A glutamate in the middle of a run of acidic loop residues is the landmark of this site on an ASCH domain-containing protein from Eubacterium. Beside that loop lies a more hydrophobic, partly helical surface. The binder is a 124-residue nanobody. However plausible they look, the structures and binding effects described here are computed predictions, not measurements.

Target: MKAISIHQPWANYVVLGLKQYETRSWHTKIRGRVAIHAAKIKNLEYEEGMALGAIIGTVEITDCFPVELLRNSLSKDEIKRGDFSDGRYAWELKHPVYFEKPILLRGYQGFWNLDDNLLKQIEKQSGAC

Starting nanobody: QVQLVESVGGLVQPGDSLRLSCAASGPIFHKLTIAWFRQVPGKEREFVSHITSGGRTNYADSVEGRFTISRDSAKRTVYLQMNTLAPEDTAAYYCAAAFLVRDSSGFEYFVLSWGQGTLVTVSS

Computed backbone of the complex, before any changes:
């Protein structure tokens, strides 16, 4: 399982099922379940209930579209919750899982691999039921 | 998914008090800021008050000292006690559930859900 960093509060939107597309300047061929790492934006203060520097859940990447193909199908809430500027790619997200206990971890750019101990912790919160 | 249900508002006279409630459903209530906004027809929705997940409160200057926001985590409910009501307080009142961020210019609300709105009328 790979991980990817998303800035708060958009990381919360993803794992709570309130954001169906993650947009980036780059296309991805990655599909399947990925871990969502929550990162802070420099110079912002976040309220105490918002997890930072942590894996906060998982989501399934199911497809990747140029944003231009989605423009007329997006809800107002989806547009407000992402950057859907021309030339970007939207990664379709399904089956979000939210973690009650954040897993503290430093983030990296792009996709990165998780060690076996982290994978075991993720499985305890994702697949126990 | 957070659903918010405001209490019924009312028609009151100047100087009266009224308490609004905002009941939240969903598992993440304890992680959210709950805010009250109000709107007069033809005007933009304006901030009234918020209470963070940690219980910190903030008030618009126009209501500070008259309104009190409080949170009951066991009932998943936020209350707005409105005292010394004036005709200027006449509006539709909306609760919102949000993630709260602060930058150098103030608070930013990342709203997940709005309540349906409740009308408060203070007769002139």
């Amino acid at each position: 399982m790979k991980a990817i960093s998303i800035h708060q509060p958009w990381a919360n939107y993803v794992v709570l099922g309130l954001k169906q597309y993650e947009t980036r300047s780059w296309h991805t061929k990655i599909r399947g379940r990925v871990a969502i790492h929550a990162a802070k934006i420099k110079n912002l203060e976040y309220e105490e209930g918002m997890a930072l520097g942590a894996i906060i859940g998982t989501v399934e990447i199911t497809d990747c579209f140029p944003v231009e193909l989605l423009r007329n199908s997006l809800s107002k809430d989806e547009i407000k919750r992402g950057d859907f500027s021309d030339g970007r790619y939207a990664w379709e997200l399904k089956h979000p899982v939210y973690f009650e206990k954040p897993i503290l971890l430093r983030g990296y750019q792009g996709f990165w691999n998780l060690d076996d101990n982290l994978l075991k912790q993720i499985e305890k919160q994702s697949g126990a039921c | 998914q957070v659903q918010l249900v405001e209490s019924v508002g009312g028609l009151v006279q100047p100087g009266d008090s009224l308490r609004l409630s905002c009941a939240a459903s969903g598992p993440i209530f304890h992680k959210l800021t709950i805010a009250w906004f109000r709107q007069v027809p033809g005007k933009e929705r304006e901030f009234v008050s918020h209470i963070t997940s940690g219980g910190r409160t903030n008030y618009a200057d126009s209501v500070e000292g008259r309104f009190t926001i409080s949170r009951d985590s066991a009932k998943r409910t936020v209350y707005l006690q409105m005292n010394t009501l004036a005709p200027e307080d006449t509006a539709a009142y909306y609760c919102a559930a949000a993630f709260l961020v602060r930058d150098s210019s103030g608070f930013e609300y990342f709203v997940l859900s709005w309540g349906q709105g409740t009308l408060v009328t203070v007769s002139s």

Numbering is sequential along each chain, not by an antibody scheme. The glutamate, target Glu47, initially hydrogen-bonds to binder Thr33, Ser53 and Leu100. From the nanobody's third binding loop, CDR3, Phe99, Phe110 and Leu112 cover the surface around target Pro9, Tyr13, Leu16 and Leu18. Each trial mutates the template, meaning the best nanobody so far, and is compared with it.

## Trial 1: Leu32 and Asp103

For binding to the target, p.Leu32Gln with p.Asp103Thr is predicted to be highly detrimental. In the template, Leu32 in CDR1 only grazes target Glu47, and Asp103 in CDR3 only grazes target Leu44. The variant cannot be placed reliably on the target. Such faint contacts do not explain the loss, and either mutation could be responsible.

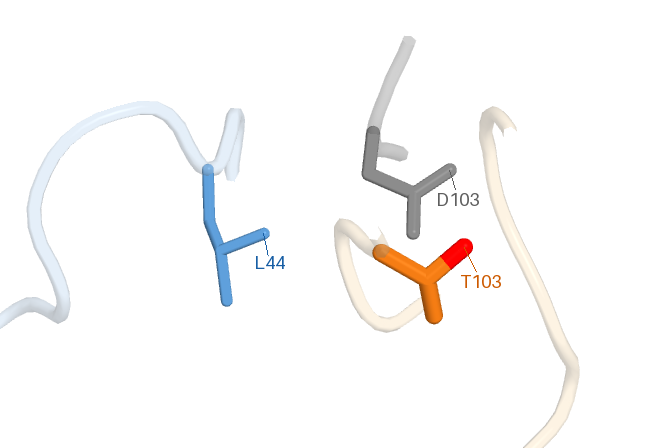
Binder p.Asp103Thr is overlaid on the template's pose near target Leu44, with the old side chain gray, the new one orange and the target's residues blue. These views use one predicted model apiece and draw its polar contacts as dashes; only those that persist from model to model count as bonds in the text.

## Trial 2: Leu100

The binder with p.Leu100Tyr is expected to underperform the template by a wide margin. Leu100, in CDR3, hydrogen-bonds through its backbone to target Glu47, whereas the tyrosine variant finds no convincing pose. Tyrosine offers the same backbone groups, so its ring may keep them from lining up.

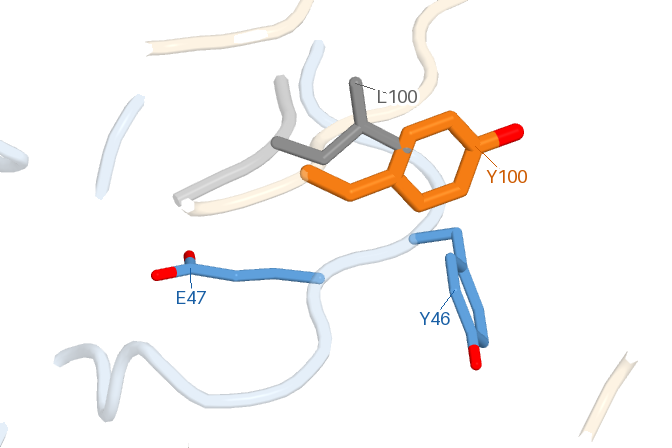
Binder p.Leu100Tyr is shown with target Tyr46 and Glu47.

## Trial 3: Gly54 and Leu100

If p.Gly54Ser and p.Leu100Glu were made, binding would probably be severely compromised, according to the prediction. Gly54 in CDR2 has no consistent partner, Leu100 bonds to target Glu47, and the variant's placement is uncertain. A negative charge beside the acidic loop is a plausible cause, though losing a flexible glycine could also matter.

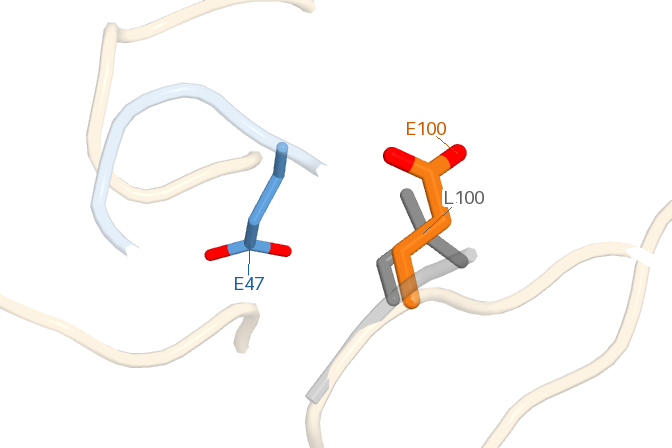
Binder p.Leu100Glu is overlaid on the template's pose beside target Glu47.

## Trial 4: Val101 and Leu112

Relative to the template, p.Val101Ala with p.Leu112Ile seems to favor complex formation in the model. Both sit in CDR3. Alanine rests against target Tyr46 as valine did. Isoleucine keeps leucine's contacts with target Tyr13 and Leu18 but loses the hydrogen bond from its backbone to target Arg81.

Around target Glu47, binder Arg56 gains a salt bridge, binder Thr33 loses its hydrogen bond, and binder Leu100 loses a hydrogen bond while keeping its backbone-to-backbone pairing. Binder Phe99 also leaves target Pro9. The salt bridge may outweigh these losses, but neither mutation can be credited alone. Both enter the template.

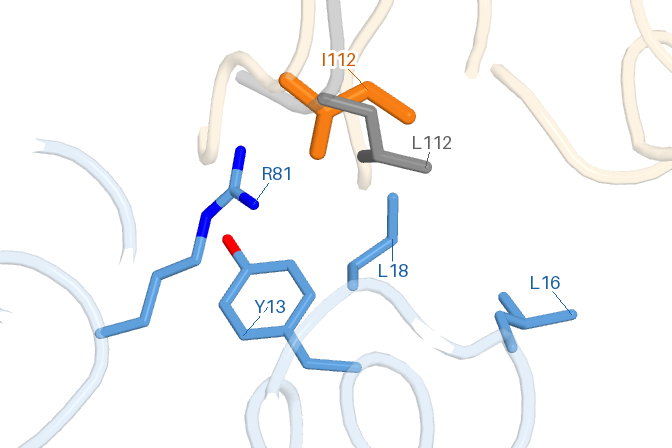
Binder p.Leu112Ile is shown among target Tyr13, Leu16, Leu18 and Arg81.

## Trial 5: Ser53

The bottom line on p.Ser53Asp is much poorer predicted binding. Ser53 in CDR2 now just brushes target Glu48 and Gly49, and with aspartate no dependable complex emerges. A larger, charged side chain probably fits poorly here, particularly an acid next to a glutamate.

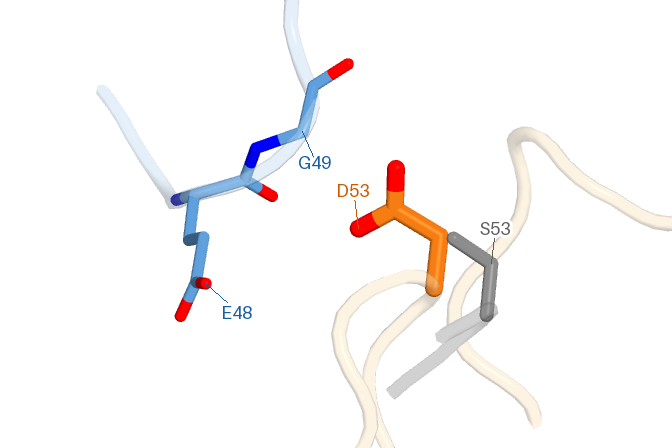
Binder p.Ser53Asp appears beside target Glu48 and Gly49.

## Trial 6: Phe99 and Ala101

Due to p.Phe99Tyr and p.Ala101Lys, the modelled interaction is badly undermined. Phe99 nestles among target Asn12, Tyr13, Leu16 and Met50, while Ala101 meets target Tyr46. The variant has no settled pose. Both mutations bring polar groups to largely nonpolar contacts, and either could be the problem.

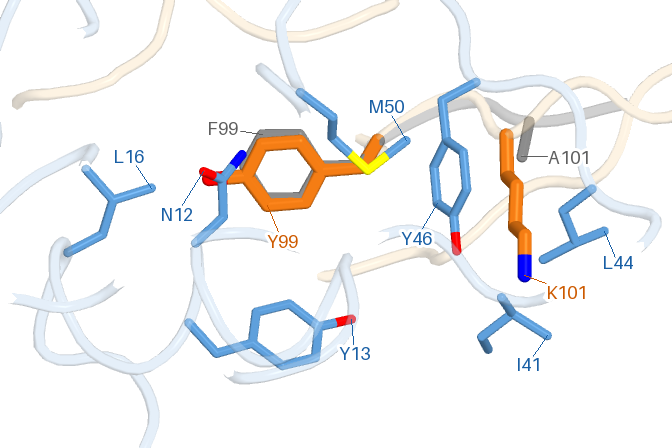
Binder p.Phe99Tyr and p.Ala101Lys are overlaid on the template's pose, with target residues including Asn12, Tyr13, Leu16, Tyr46 and Met50.

## Trial 7: Leu100

For binding to the target, p.Leu100His is predicted to be detrimental. Histidine still lies against target Glu47 and hydrogen-bonds to it, but leucine's backbone-to-backbone bond is gone. Binder Phe110 gains contact with target Met50, apparently too little to compensate. Leucine may be better than its replacements at keeping the backbones aligned.

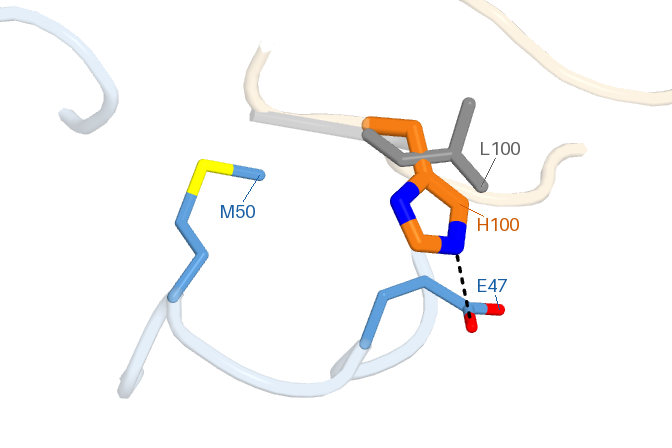
Binder p.Leu100His is shown with target Glu47 and Met50.

## Trial 8: Ile28 and Arg102

The binder with p.Ile28Ser and p.Arg102Ser is expected to fall far short of the template. Ile28 in CDR1 leans on target Leu16, while Arg102 in CDR3 pairs backbones with target Glu45 and forms a salt bridge to target Glu47. With serines, the nanobody cannot be positioned with confidence. Lost hydrophobic contact, lost positive charge or both could account for this.

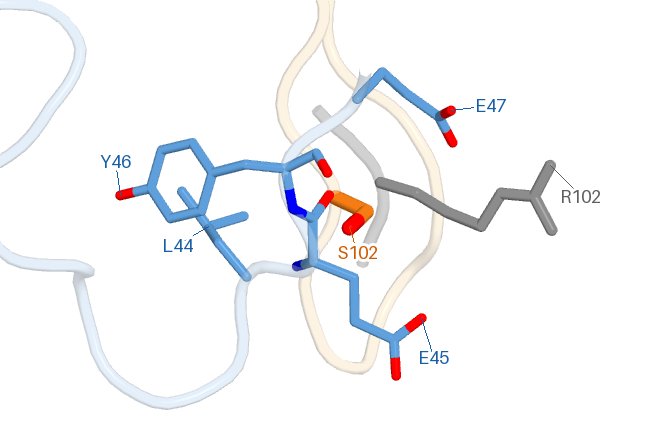
Binder p.Arg102Ser is overlaid on the template's pose along target Leu44, Glu45, Tyr46 and Glu47.

## Trial 9: Ala101

If p.Ala101Tyr were made, binding would be expected to suffer greatly. Alanine's methyl group meets target Tyr46, whereas tyrosine yields no reliable pose. Valine and alanine are both accommodated here, which suggests limited room between the backbone bonds on either side.

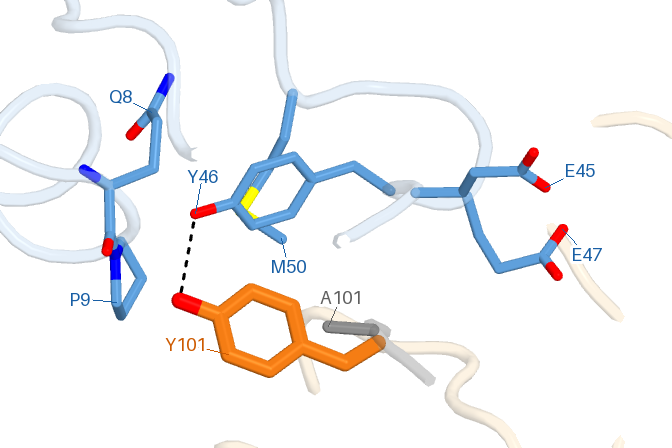
Binder p.Ala101Tyr appears with target residues including Pro9, Glu45, Tyr46 and Glu47.

## Trial 10: Glu108

Relative to the template, p.Glu108Leu is predicted to favor complex formation. This CDR3 position only skims target Leu44 both before and after, so direct contacts do not explain the gain. Removing a negative charge near the acidic loop may ease repulsion, and leucine is a more natural neighbor for another leucine. The mutation is carried forward.

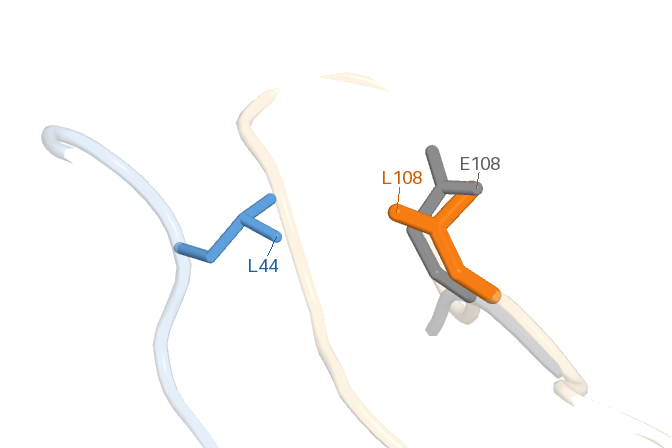
Binder p.Glu108Leu is shown near target Leu44.

## Trial 11: Ile28 and Phe99

The bottom line on p.Ile28Phe with p.Phe99Val is far poorer computed binding. In the template, Ile28 touches target Leu16 and Tyr98, and Phe99 sits against target Asn12, Leu16, Gly49 and Met50. The variant lacks a well-defined pose. One mutation may crowd its site while the other leaves a gap, but their effects cannot be separated.

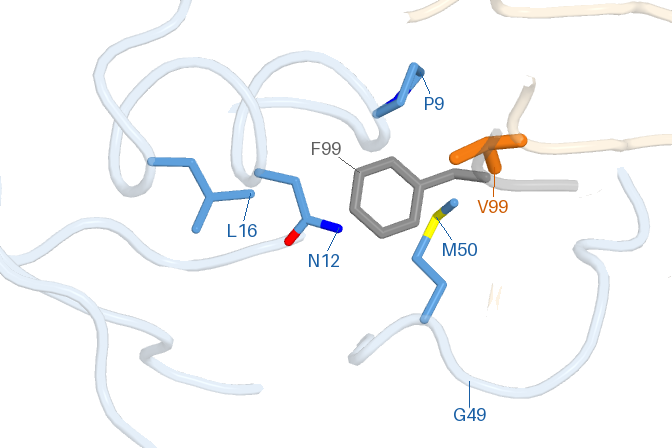
Binder p.Phe99Val is shown among target Pro9, Asn12, Leu16, Gly49 and Met50.

## Trial 12: Ser53

Due to p.Ser53Arg, the predicted interaction is undermined. Arginine presses against target Glu48 and Gly49, which serine hardly reaches, but forms no salt bridge, and binder Lys31 loses contact with target Gly49. Since both charges fare worse than serine, this position seems to suit a small, neutral residue.

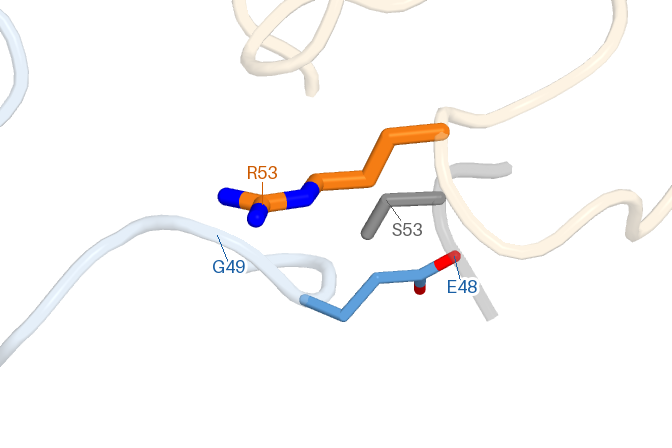
Binder p.Ser53Arg appears beside target Glu48 and Gly49.

## Trial 13: Phe99 and Arg102

For binding to the target, p.Phe99Pro with p.Arg102Lys is computed to be strongly detrimental. Phe99 covers the patch around target Leu16 and Met50, and Arg102 pairs backbones with target Glu45. No trustworthy placement emerges for the variant. Lysine preserves the charge, making proline the likelier culprit, though this trial cannot establish that.

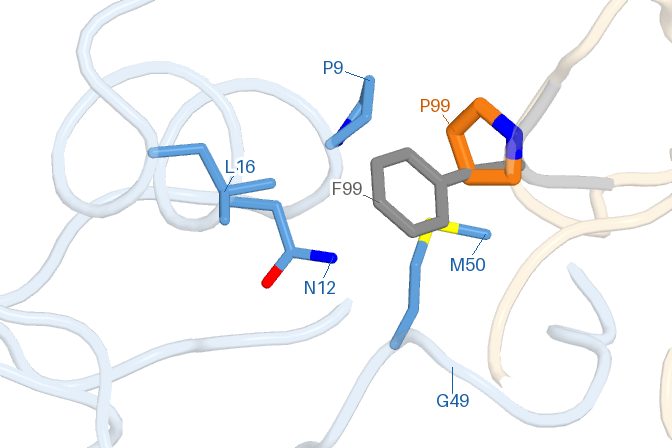
Binder p.Phe99Pro is overlaid on the template's pose among target Pro9, Asn12, Leu16, Gly49 and Met50.

## Trial 14: Phe99

The binder with p.Phe99Pro alone is predicted to underperform the template severely. The ring's contacts with target Asn12, Leu16, Gly49 and Met50 give way to an uncertain pose. Proline is therefore sufficient for a large loss, perhaps because it removes the aromatic surface and constrains the loop.

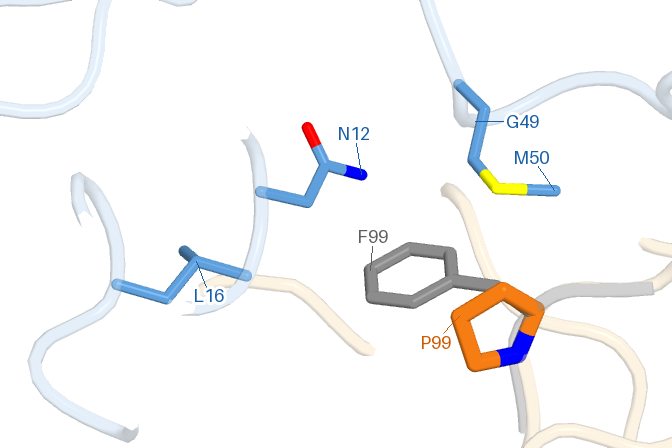
Binder p.Phe99Pro is overlaid on the template's pose with target Asn12, Leu16, Gly49 and Met50.

## Trial 15: Phe110

If p.Phe110Val were made, the model suggests that binding would be heavily compromised. Valine keeps this CDR3 position's contact with target Pro9 and adds target Met50, while binder Thr33 and Ser53 gain hydrogen bonds to target Glu48. However, binder Lys31, Ala101 and Ile112 part from target Gly49, Tyr46 and Tyr13, respectively. The large ring may help seat the whole interface in a way that new hydrogen bonds cannot replace.

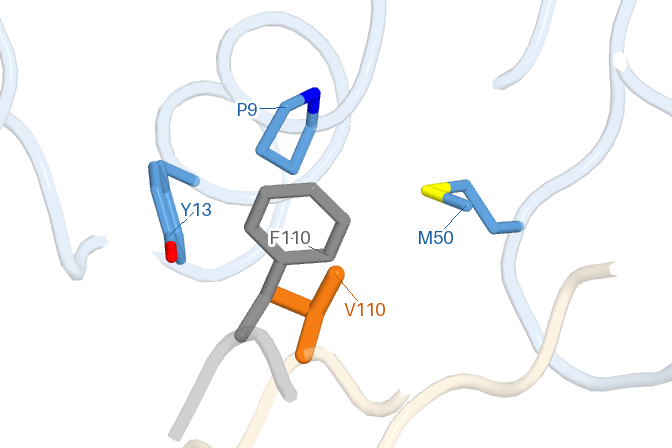
Binder p.Phe110Val is shown with target Pro9, Tyr13 and Met50.

## Trial 16: Lys31

Relative to the template, p.Lys31Leu seems to favor formation of the modelled complex. In CDR1, leucine retains lysine's contacts with target Gly49 and Tyr98 and also reaches target Leu16. Binder Phe99 trades target Gly49 for Tyr13, binder Leu108 settles onto target Leu44, and the backbone of binder Ile112 hydrogen-bonds to target Arg81. A branched, uncharged side chain probably suits this hydrophobic surface better. The mutation joins the template.

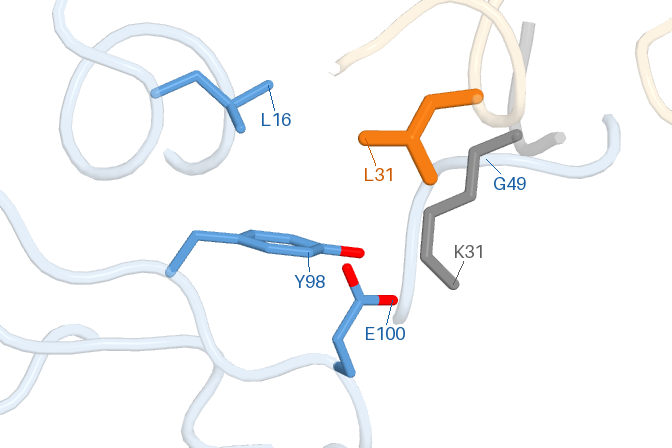
Binder p.Lys31Leu appears among target Leu16, Gly49, Tyr98 and Glu100.

## Trial 17: Phe99

The bottom line on p.Phe99Ile is much weaker predicted binding. Phenylalanine now contacts target Pro9, Asn12, Tyr13 and Met50, while isoleucine gives no credible pose. Hydrophobicity alone appears insufficient, and the ring's reach and flat shape probably matter.

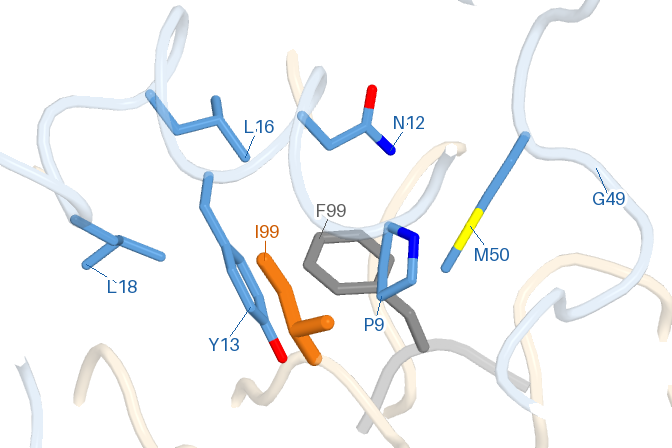
Binder p.Phe99Ile is shown with target residues including Pro9, Asn12, Tyr13 and Met50.

## Trial 18: Asp103

With p.Asp103Glu, the computed interaction is essentially undisturbed. Either acid makes only glancing contact with target Asn43 and Leu44, so lengthening the side chain while keeping its charge seems to matter little. The template keeps Asp103.

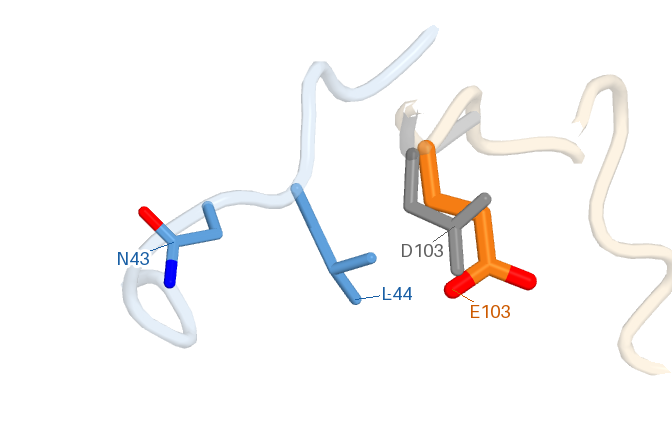
Binder p.Asp103Glu appears beside target Asn43 and Leu44.

## What this target wants

The best design carries p.Lys31Leu, p.Val101Ala, p.Glu108Leu and p.Leu112Ile. It is predicted to bind far better than the starting nanobody, and its interface is modelled with confidence.

Final nanobody: QVQLVESVGGLVQPGDSLRLSCAASGPIFHLLTIAWFRQVPGKEREFVSHITSGGRTNYADSVEGRFTISRDSAKRTVYLQMNTLAPEDTAAYYCAAAFLARDSSGFLYFVISWGQGTLVTVSS

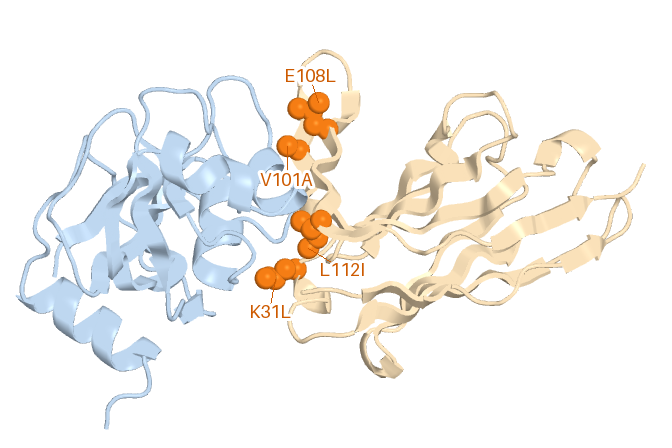
The final complex is shown with the target pale blue, the binder pale orange and the side chains that differ from the start as orange spheres.

The predictions favor a CDR3 that pairs its backbone with the acidic loop, with binder Leu100 bonding to target Glu47 and binder Arg102 to target Glu45. Between them, a small nonpolar residue at binder position 101 meets target Tyr46. From CDR2, Arg56 adds a salt bridge to target Glu47, and Thr52 a hydrogen bond to target Glu48.

On the neighboring surface, they favor phenylalanine at binder positions 99 and 110, both near target Pro9. Aliphatic binder residues complete the interface: Ile28 and Leu31 on target Leu16, Leu108 on target Leu44, and Ile112 on target Tyr13 and Leu18.

The predictions argue against trading either binder phenylalanine for a smaller aliphatic residue, replacing Leu100 with a ring or possibly an acid, putting a bulky residue at position 101, or placing either charge at position 53.